Designing a minibinder against a DUF5615 family PIN-like protein

The target is a bacterial DUF5615 family PIN-like protein.

Target sequence: MGEPIRFYFDHHVPAAVADGLRRRGIDVLTSTEAGRSRARDLDLVRLSRDEGRVIVTFDEDFLVLAGEVEDHAGIVYCPATKYGIGQLIHALFLVHGVLDVVDMRNHVEFL

Starting binder sequence: SRAEDKFLGAALKMIRSGDFSGKYYNQMADIVVNEMTAEEFARAELEMLEIVRREVSDKEDKLQILAARGRLYEVMMEKLARQQ

Structure prediction before any mutation:
């Protein structure tokens, strides 16, 4: 029962997914809300690391960055077409329920 | 429901055995195909969270459970596609 995951959504992840997780009591920050919708991917990895948030992304470029950085807070990667909104909310809820902050350190979870 | 109970029983055996691709996984996949609706599957996965919270502390086991869930999700999606 470790520290619960807090998420950071890149700008391609629909706001409705963030809203669905928040209604279930999960802490989510989007890059749009943080004023970072134009930030470089590397900057987002570093900022999410500093804030202790797991990135949720559809973008394979984050997988490359995960292999290049010394340290990150974790990344959840999902192909953009795999899940509908409700299904993605459900999958992320399961990740939040099973994995904690320590489990996610320097880990990439594939949905 | 009966299908949810059977699924969760097989899930518990899978977790306790540590074999996430063997006969208990295969039983779960058969139940998904033959006996479960998408709604029942989603509910059963949420009930599985309580089993995982109680029974599982090992990170590798947690990752295997999530991977098995991903495979079962694909089974359900393929089933739904065939029914259309």
């Amino acid at each position: 029962m470790g520290e619960p995951i807090r998420f950071y959504f890149d700008h391609h992840v629909p706001a409705a997914v963030a809203d669905g997780l928040r209604r279930r009591g999960i802490d989510v920050l989007t890059s749009t809300e943080a004023g970072r919708s134009r930030a470089r991917d590397l900057d987002l990895v570093r900022l999410s690391r500093d804030e202790g948030r797991v990135i949720v992304t559809f973008d394979e470029d984050f997988l490359v960055l995960a292999g290049e950085v010394e340290d990150h807070a974790g990344i959840v990667y999902c192909p953009a077409t795999k899940y509908g909104i409700g299904q993605l909310i459900h999958a992320l809820f399961l990740v939040h329920g099973v994995l904690d902050v320590v489990d996610m350190r320097n880990h990439v979870e594939f949905l | 429901s009966r299908a949810e109970d059977k699924f969760l029983g097989a899930a518990l055996k899978m977790i306790r055995s540590g074999d996430f691709s063997g006969k208990y996984y295969n039983q779960m996949a058969d139940i998904v195909v033959n006996e479960m609706t998408a709604e029942e599957f989603a509910r059963a996965e949420l009930e599985m969270l309580e089993i995982v919270r109680r029974e599982v502390s090992d990170k590798e086991d947690k990752l295997q459970i999530l991977a098995a869930r991903g495979r079962l999700y694909e089974v359900m999606m393929e089933k739904l596609a065939r029914q259309q």

Every structure and outcome here is a computational prediction, not a laboratory measurement.

Does changing the binder's glutamate 45 to arginine, valine 52 to alanine and leucine 66 to phenylalanine undermine what the starting design does well? Yes, predicted binding is far worse, and the start remains the running best. Originally, Glu45 hydrogen-bonds to the target's His90 and touches its Leu94, Val52 rests on its Val98, and Leu66 covers its Val98 and Leu99. The variant cannot be placed reliably, so we cannot tell whether the reversed charge or the altered sizes are responsible.

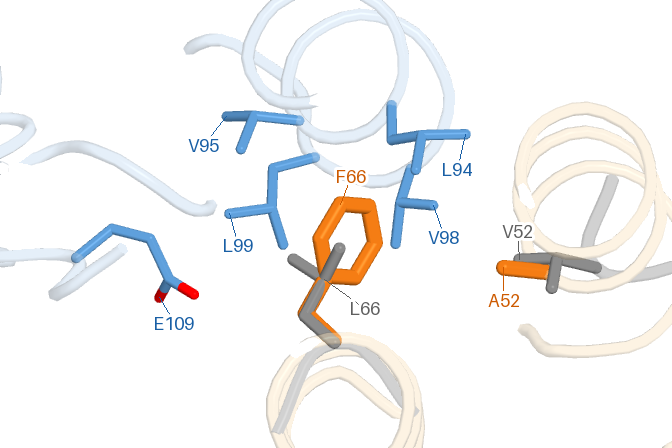
Leucine 66 to phenylalanine and valine 52 to alanine, laid onto the earlier pose, with old side chains gray, new ones orange, and target residues including Leu94, Val98 and Leu99 blue. Throughout, dashed lines are the polar contacts of just the one model drawn; the text counts only contacts that most of the models share.

Can you tell me whether a binder with leucine 46 to alanine, leucine 63 to isoleucine and tyrosine 73 to tryptophan binds less or more avidly than the running best? Far less avidly, by prediction. Ala46 gives up the target's His90 and Phe93, and Ile63 keeps its His107 but loses its Leu99. Trp73 still lies against the target's Tyr83 and Gln87, without the hydrogen bond to the latter. Each replacement loses something, and any could contribute.

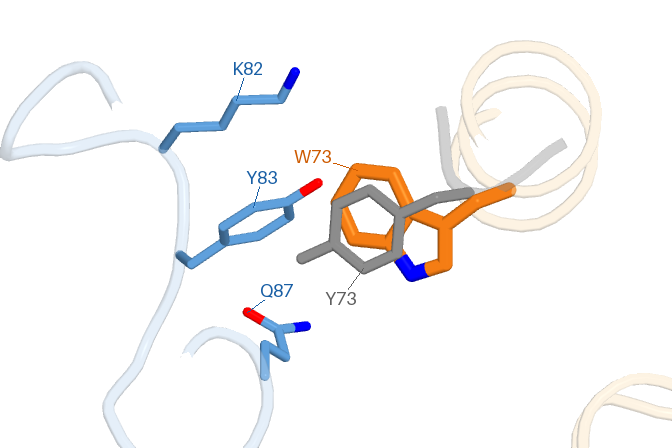
Tyrosine 73 to tryptophan, beside the target's Lys82, Tyr83 and Gln87.

Is binding better after changing the binder's glutamate 45 to alanine, leucine 46 to phenylalanine and lysine 59 to valine, or not? It is predicted to be worse. Ala45 and Val59 lack the polar groups that hydrogen-bond to the target's His90 and Asp103 backbone. The binder also sits differently, with Phe46 on the target's Ala91, Leu94 and Leu111 instead of its His90 and Phe93. Perhaps the lost bonds help set the orientation.

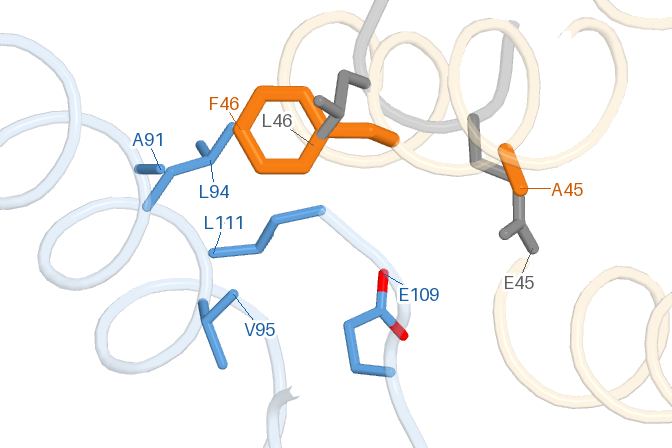
Leucine 46 to phenylalanine and glutamate 45 to alanine near the target's Ala91, Leu94 and Leu111, with the old binder laid onto the new pose.

Does valine 52 to phenylalanine, in the binder's third helix, undermine the running best? Yes, severely, in the prediction. Valine sits against the target's Val98, whereas the larger ring only grazes it. A bigger hydrophobic side chain need not pack better, and this one probably has an unsuitable shape.

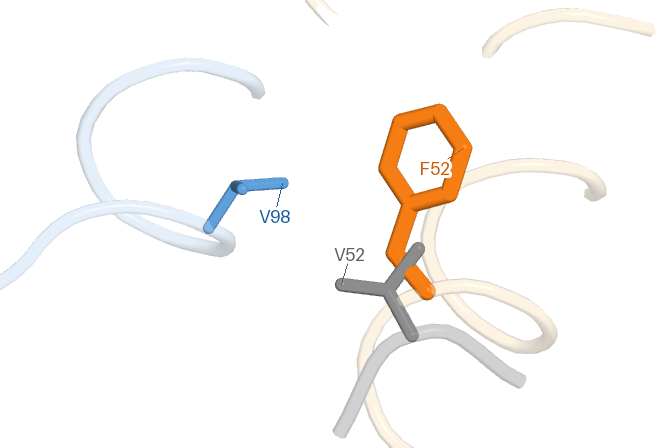
Valine 52 to phenylalanine, beside the target's Val98.

With glycine 70 to alanine in its fourth helix, does the binder hold on less or more avidly? More avidly, as modelled, and this becomes the running best. Neither residue keeps steady contact with the target, so contacts do not explain the gain. Alanine favors helices more than glycine does, and may steady the helix that presents the binder's Lys62 and Leu66.

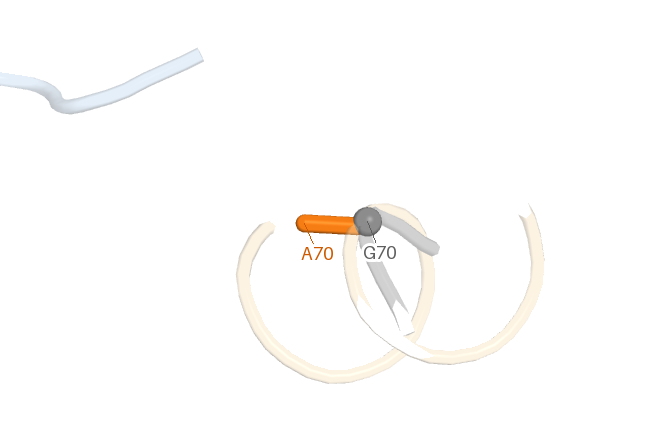
Glycine 70 to alanine, with no target residue close enough to draw.

Is binding better after changing only the binder's leucine 66 to phenylalanine? No, it is predicted to be far worse. Leucine nestles against the target's Val98 and Leu99, while the phenylalanine design finds no dependable position. Both side chains are hydrophobic, which suggests that this patch accommodates a branched chain more readily than a broad, rigid ring.

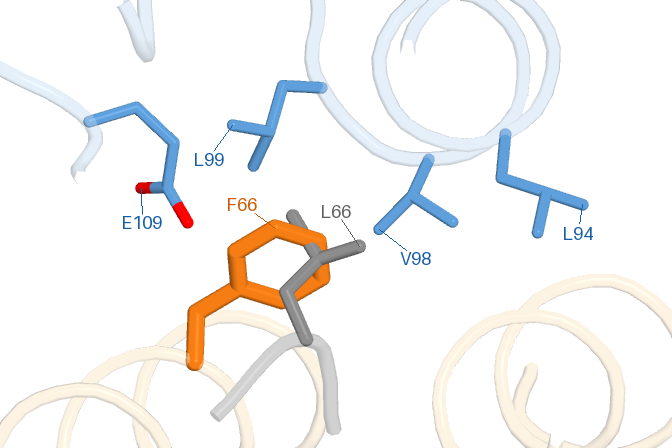
Leucine 66 to phenylalanine, with the target's Leu94, Val98, Leu99 and Glu109.

Does alanine 42 to leucine, in the binder's third helix, undermine what already works? Yes, computed binding is worse. Leucine makes fuller contact with the target's His90, which alanine only brushes, but the binder's Tyr73 loses its hydrogen bond to the target's Gln87. Added bulk in one place may disturb the fit in another.

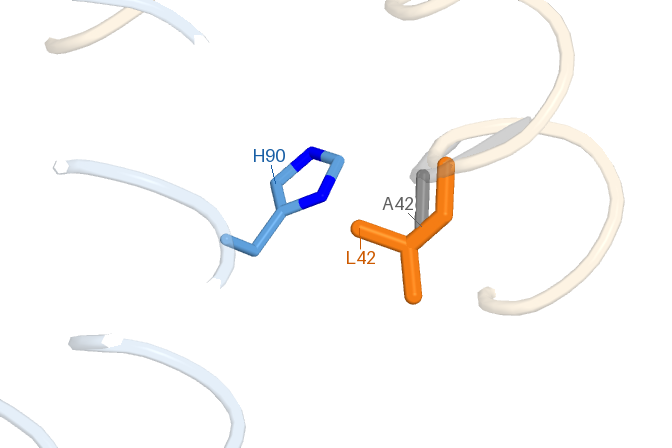
Alanine 42 to leucine, beside the target's His90.

Would you say that lysine 13 to glutamine makes the binder less or more avid? It is about equally avid in the prediction, and the running best stays. This position lies in the first helix, where neither side chain steadily touches the target, so removing its charge plausibly matters little.

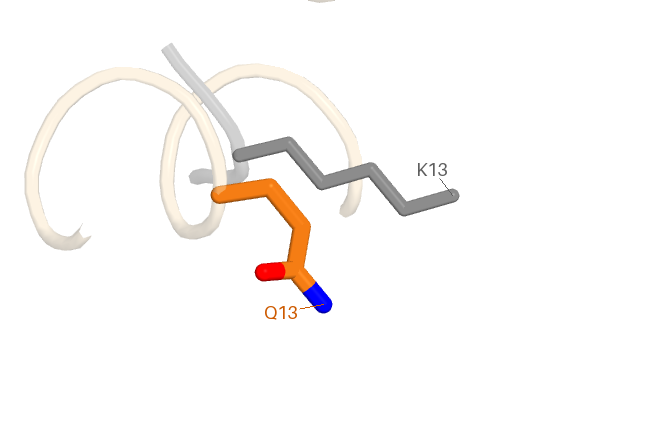
Lysine 13 to glutamine, with no target residue near enough to show.

Is binding better after changing the binder's lysine 59 to aspartate, or not? Predicted binding is far worse. Lys59, in the fourth helix, leans on the target's Asp103 and hydrogen-bonds to its backbone. Aspartate makes no lasting contact, and the binder adopts a different position. A short, negative side chain probably lacks the reach and may be repelled by the target's Asp100 and Asp103.

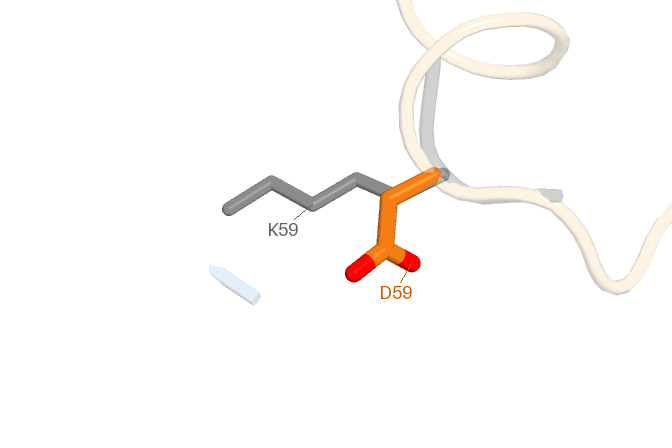
Lysine 59 to aspartate, with the old binder laid onto the new pose and no target residue close enough to draw.

Do lysine 62 to methionine, leucine 63 to isoleucine and glutamate 74 to glutamine undermine the binder's fit? Yes, badly, by prediction, leaving no trustworthy bound arrangement. In the running best, Lys62 forms salt bridges with the target's Asp100 and Asp103, Leu63 touches its Leu99 and His107, and Glu74 pairs with its Lys82. Neutral replacements cannot form those salt bridges, a likely cost, though no single change is isolated.

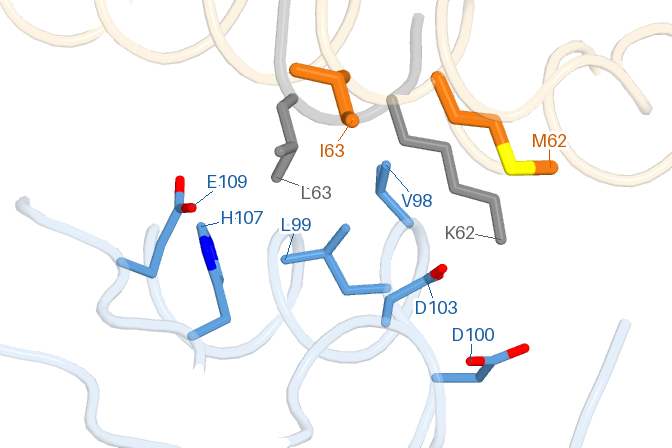
Lysine 62 to methionine and leucine 63 to isoleucine, near the target's Leu99, Asp100, Asp103 and His107.

Does a design with leucine 46 to arginine, leucine 49 to proline and leucine 63 to glutamine bind less or more avidly? Far less avidly, as computed. Arg46 only skims the target's His90 and Phe93, Pro49 keeps its Phe93 and Leu94 but loses its Gly97, and Gln63 leaves its Leu99 and scarcely reaches its His107. The binder's Lys62 also loses its salt bridge to the target's Asp100. New hydrogen bonds to the target's backbone do not compensate, perhaps because hydrophobic packing is thinner and proline strains the third helix.

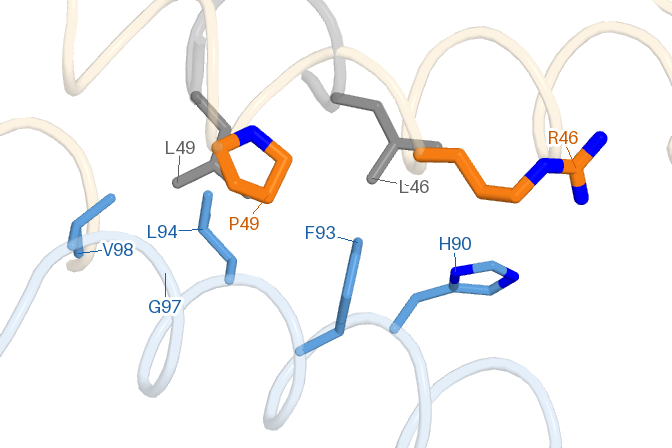
Leucine 49 to proline and leucine 46 to arginine, near the target's His90, Phe93, Leu94 and Gly97.

Is binding better after changing the binder's leucine 66 to histidine? No, the prediction is far worse. Where leucine fits against the target's Val98 and Leu99, histidine offers a polar ring, and the design has no reliable placement. Since phenylalanine also fares poorly here, ring shape may matter as well as polarity.

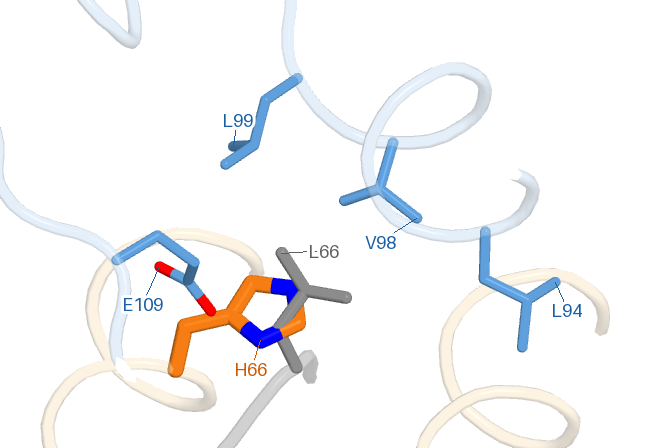
Leucine 66 to histidine, with the target's Leu94, Val98, Leu99 and Glu109.

Do serine 21 to alanine and tyrosine 73 to aspartate undermine the running best? No, they are predicted to build on it, and both are carried forward. Binder position 21 is in a loop, without steady target contact before or after. Tyr73 touches the target's Tyr83 and hydrogen-bonds to its Gln87, whereas Asp73 both touches and hydrogen-bonds to that Tyr83. A compact acceptor may suit this polar edge, but we cannot divide the credit between the replacements.

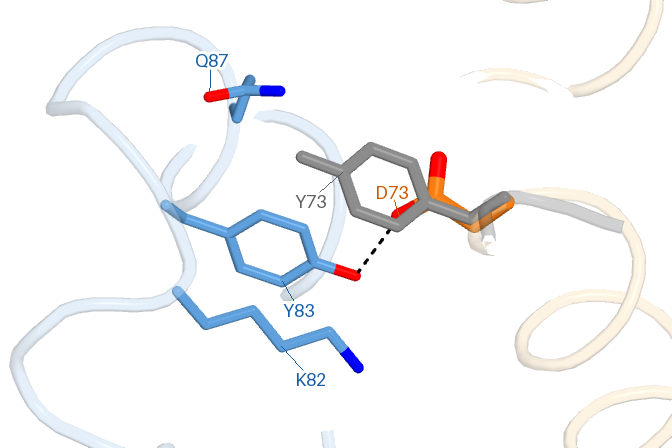
Tyrosine 73 to aspartate, beside the target's Lys82, Tyr83 and Gln87.

May I ask whether leucine 49 to phenylalanine, leucine 63 to valine and arginine 69 to methionine make the binder less or more avid? More avid, in the prediction, and all three enter the running best. Phe49 keeps leucine's contacts with the target's Phe93, Leu94 and Gly97 and extends to its Val98. Met69 stays on the target's Leu94 but drops arginine's hydrogen bond to its Tyr83, while Val63 only brushes the surface that leucine covers.

Nearby, the binder's Leu66 gains the target's Leu94 and Val95, although the binder's Glu45, Leu46 and Val52 each lose some packing. Better coverage of the target's hydrophobic helix may explain the gain, though none of these replacements is tried alone.

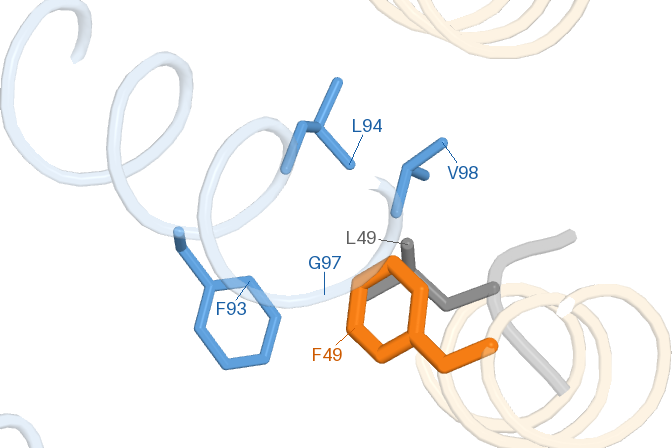
Leucine 49 to phenylalanine, with the target's Phe93, Leu94, Gly97 and Val98.

Is binding better after changing the binder's lysine 13 to glutamate, or not? It is essentially unchanged in the model, so lysine stays. Neither residue holds any steady contact with the target. Elsewhere the binder's Arg53 slips off the target's Met1, apparently at little cost.

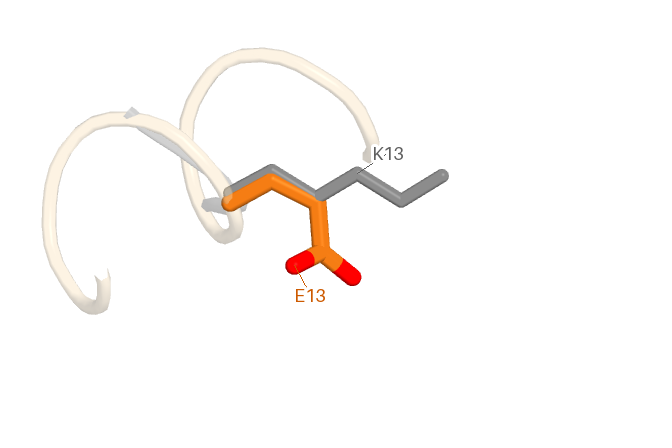
Lysine 13 to glutamate, with no target residue within drawing distance.

Do glutamate 45 to phenylalanine, glutamate 50 to histidine and leucine 66 to phenylalanine undermine the running best? Yes, predicted binding falls sharply, and no convincing complex emerges. The binder's Glu50 has no steady target contact to lose, but Phe45 cannot reproduce the hydrogen bond to the target's His90. Leu66 now spans the target's Leu94, Val95, Val98, Leu99 and Glu109, and its replacement is a strong suspect, given its earlier effect alone.

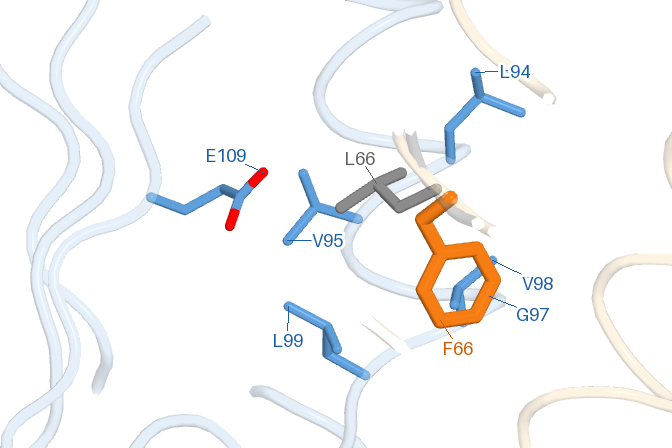
Leucine 66 to phenylalanine, laid onto the earlier pose, near the target's Leu94, Val95, Val98 and Leu99.

Is the binder less or more avid with phenylalanine 49 to tryptophan, lysine 59 to arginine and lysine 62 to leucine? Far less avid, by prediction, and its placement is uncertain. Leucine cannot keep Lys62's salt bridges to the target's Asp100 and Asp103. Tryptophan may crowd Phe49's site on the target helix, and arginine may alter the hydrogen bond Lys59 now makes to the target's His107. These possibilities cannot be separated here.

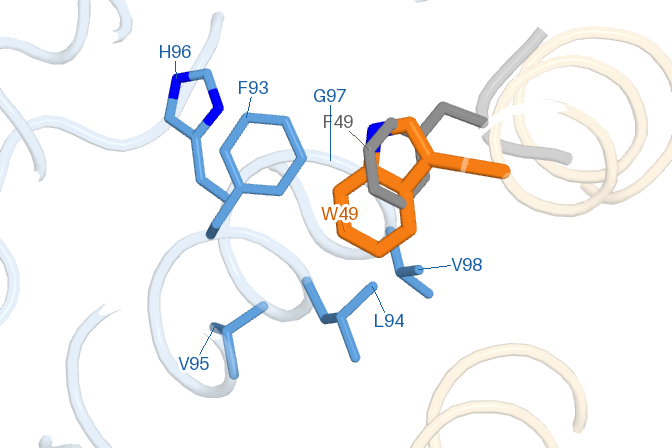
Phenylalanine 49 to tryptophan, beside the target's Phe93 through Val98.

Is binding better after changing the binder's leucine 46 to tyrosine? It is computed to be about the same, and leucine is retained. Tyrosine settles against the target's Phe93, which leucine now hardly reaches. The contacts do not explain why that closer packing brings no benefit.

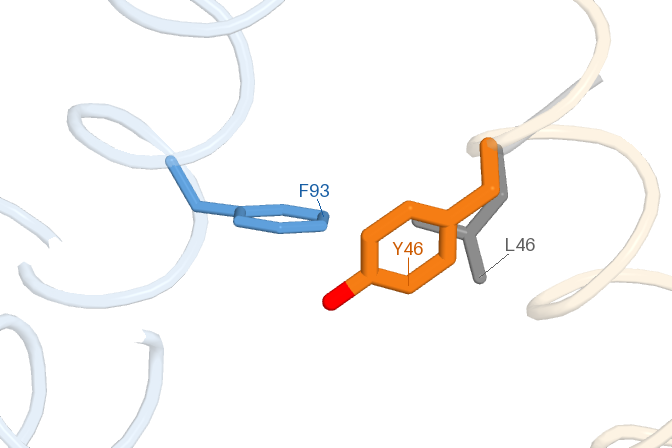
Leucine 46 to tyrosine, beside the target's Phe93.

Do leucine 46 to alanine, phenylalanine 49 to alanine and lysine 62 to asparagine undermine the running best? Yes, modelled binding is far worse, with no dependable bound position. The alanines remove the binder's light touch on the target's Phe93 and the ring covering its Phe93, Leu94, Gly97 and Val98. Asparagine has no charge to offer the target's Asp100 and Asp103. Losing packing and salt bridges together is the likely cause.

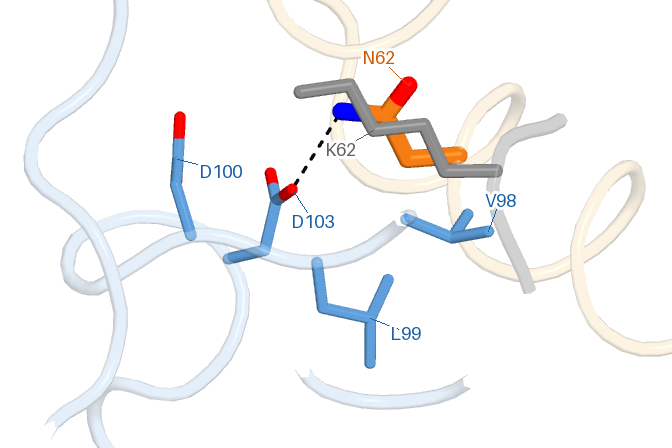
Lysine 62 to asparagine, with the target's Val98, Leu99, Asp100 and Asp103.

The overall best design therefore carries serine 21 to alanine, leucine 49 to phenylalanine, leucine 63 to valine, arginine 69 to methionine, glycine 70 to alanine and tyrosine 73 to aspartate. It is predicted to bind far better than the start, with a confidently modelled interface.

Final binder sequence: SRAEDKFLGAALKMIRSGDFAGKYYNQMADIVVNEMTAEEFARAELEMFEIVRREVSDKEDKVQILAAMARLDEVMMEKLARQQ

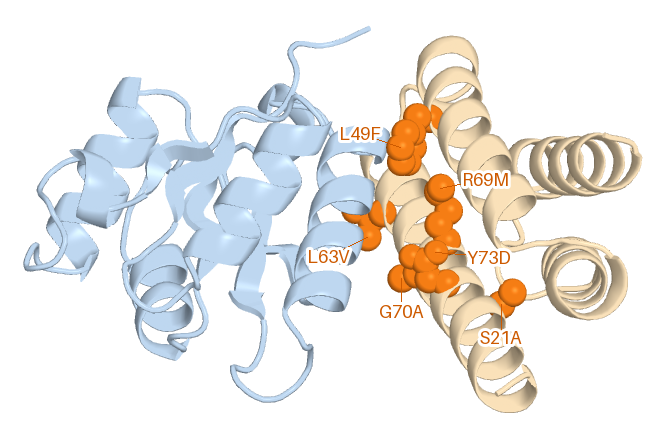
The whole final complex, with the target pale blue, the binder pale orange, and side chains that differ from the start as orange spheres.

What, then, does this target want from a binder? The predictions favor well-fitted hydrophobic side chains over the target's Phe93 to Leu99, supplied by the binder's Phe49, Leu66 and Met69. Beside that patch they favor long, positive side chains, with the binder's Lys62 pairing with the target's Asp100 and Asp103, and the binder's Lys59 reaching the target's Asp103 and His107. The binder's Glu45 and Asp73 supply hydrogen-bond acceptors, both engaging the target's His90 in the final design. Alanine is preferred to glycine at binder position 70, possibly for helix stability, while position 13 tolerates changes of charge and position 46 accepts leucine or tyrosine.

The predictions argue against phenylalanine or histidine at binder position 66, phenylalanine at 52, leucine at 42 and aspartate at 59. Less directly, because those replacements come in groups, they discourage removing the charge at 62, giving up glutamate at 45, or putting alanine, proline or tryptophan at 49.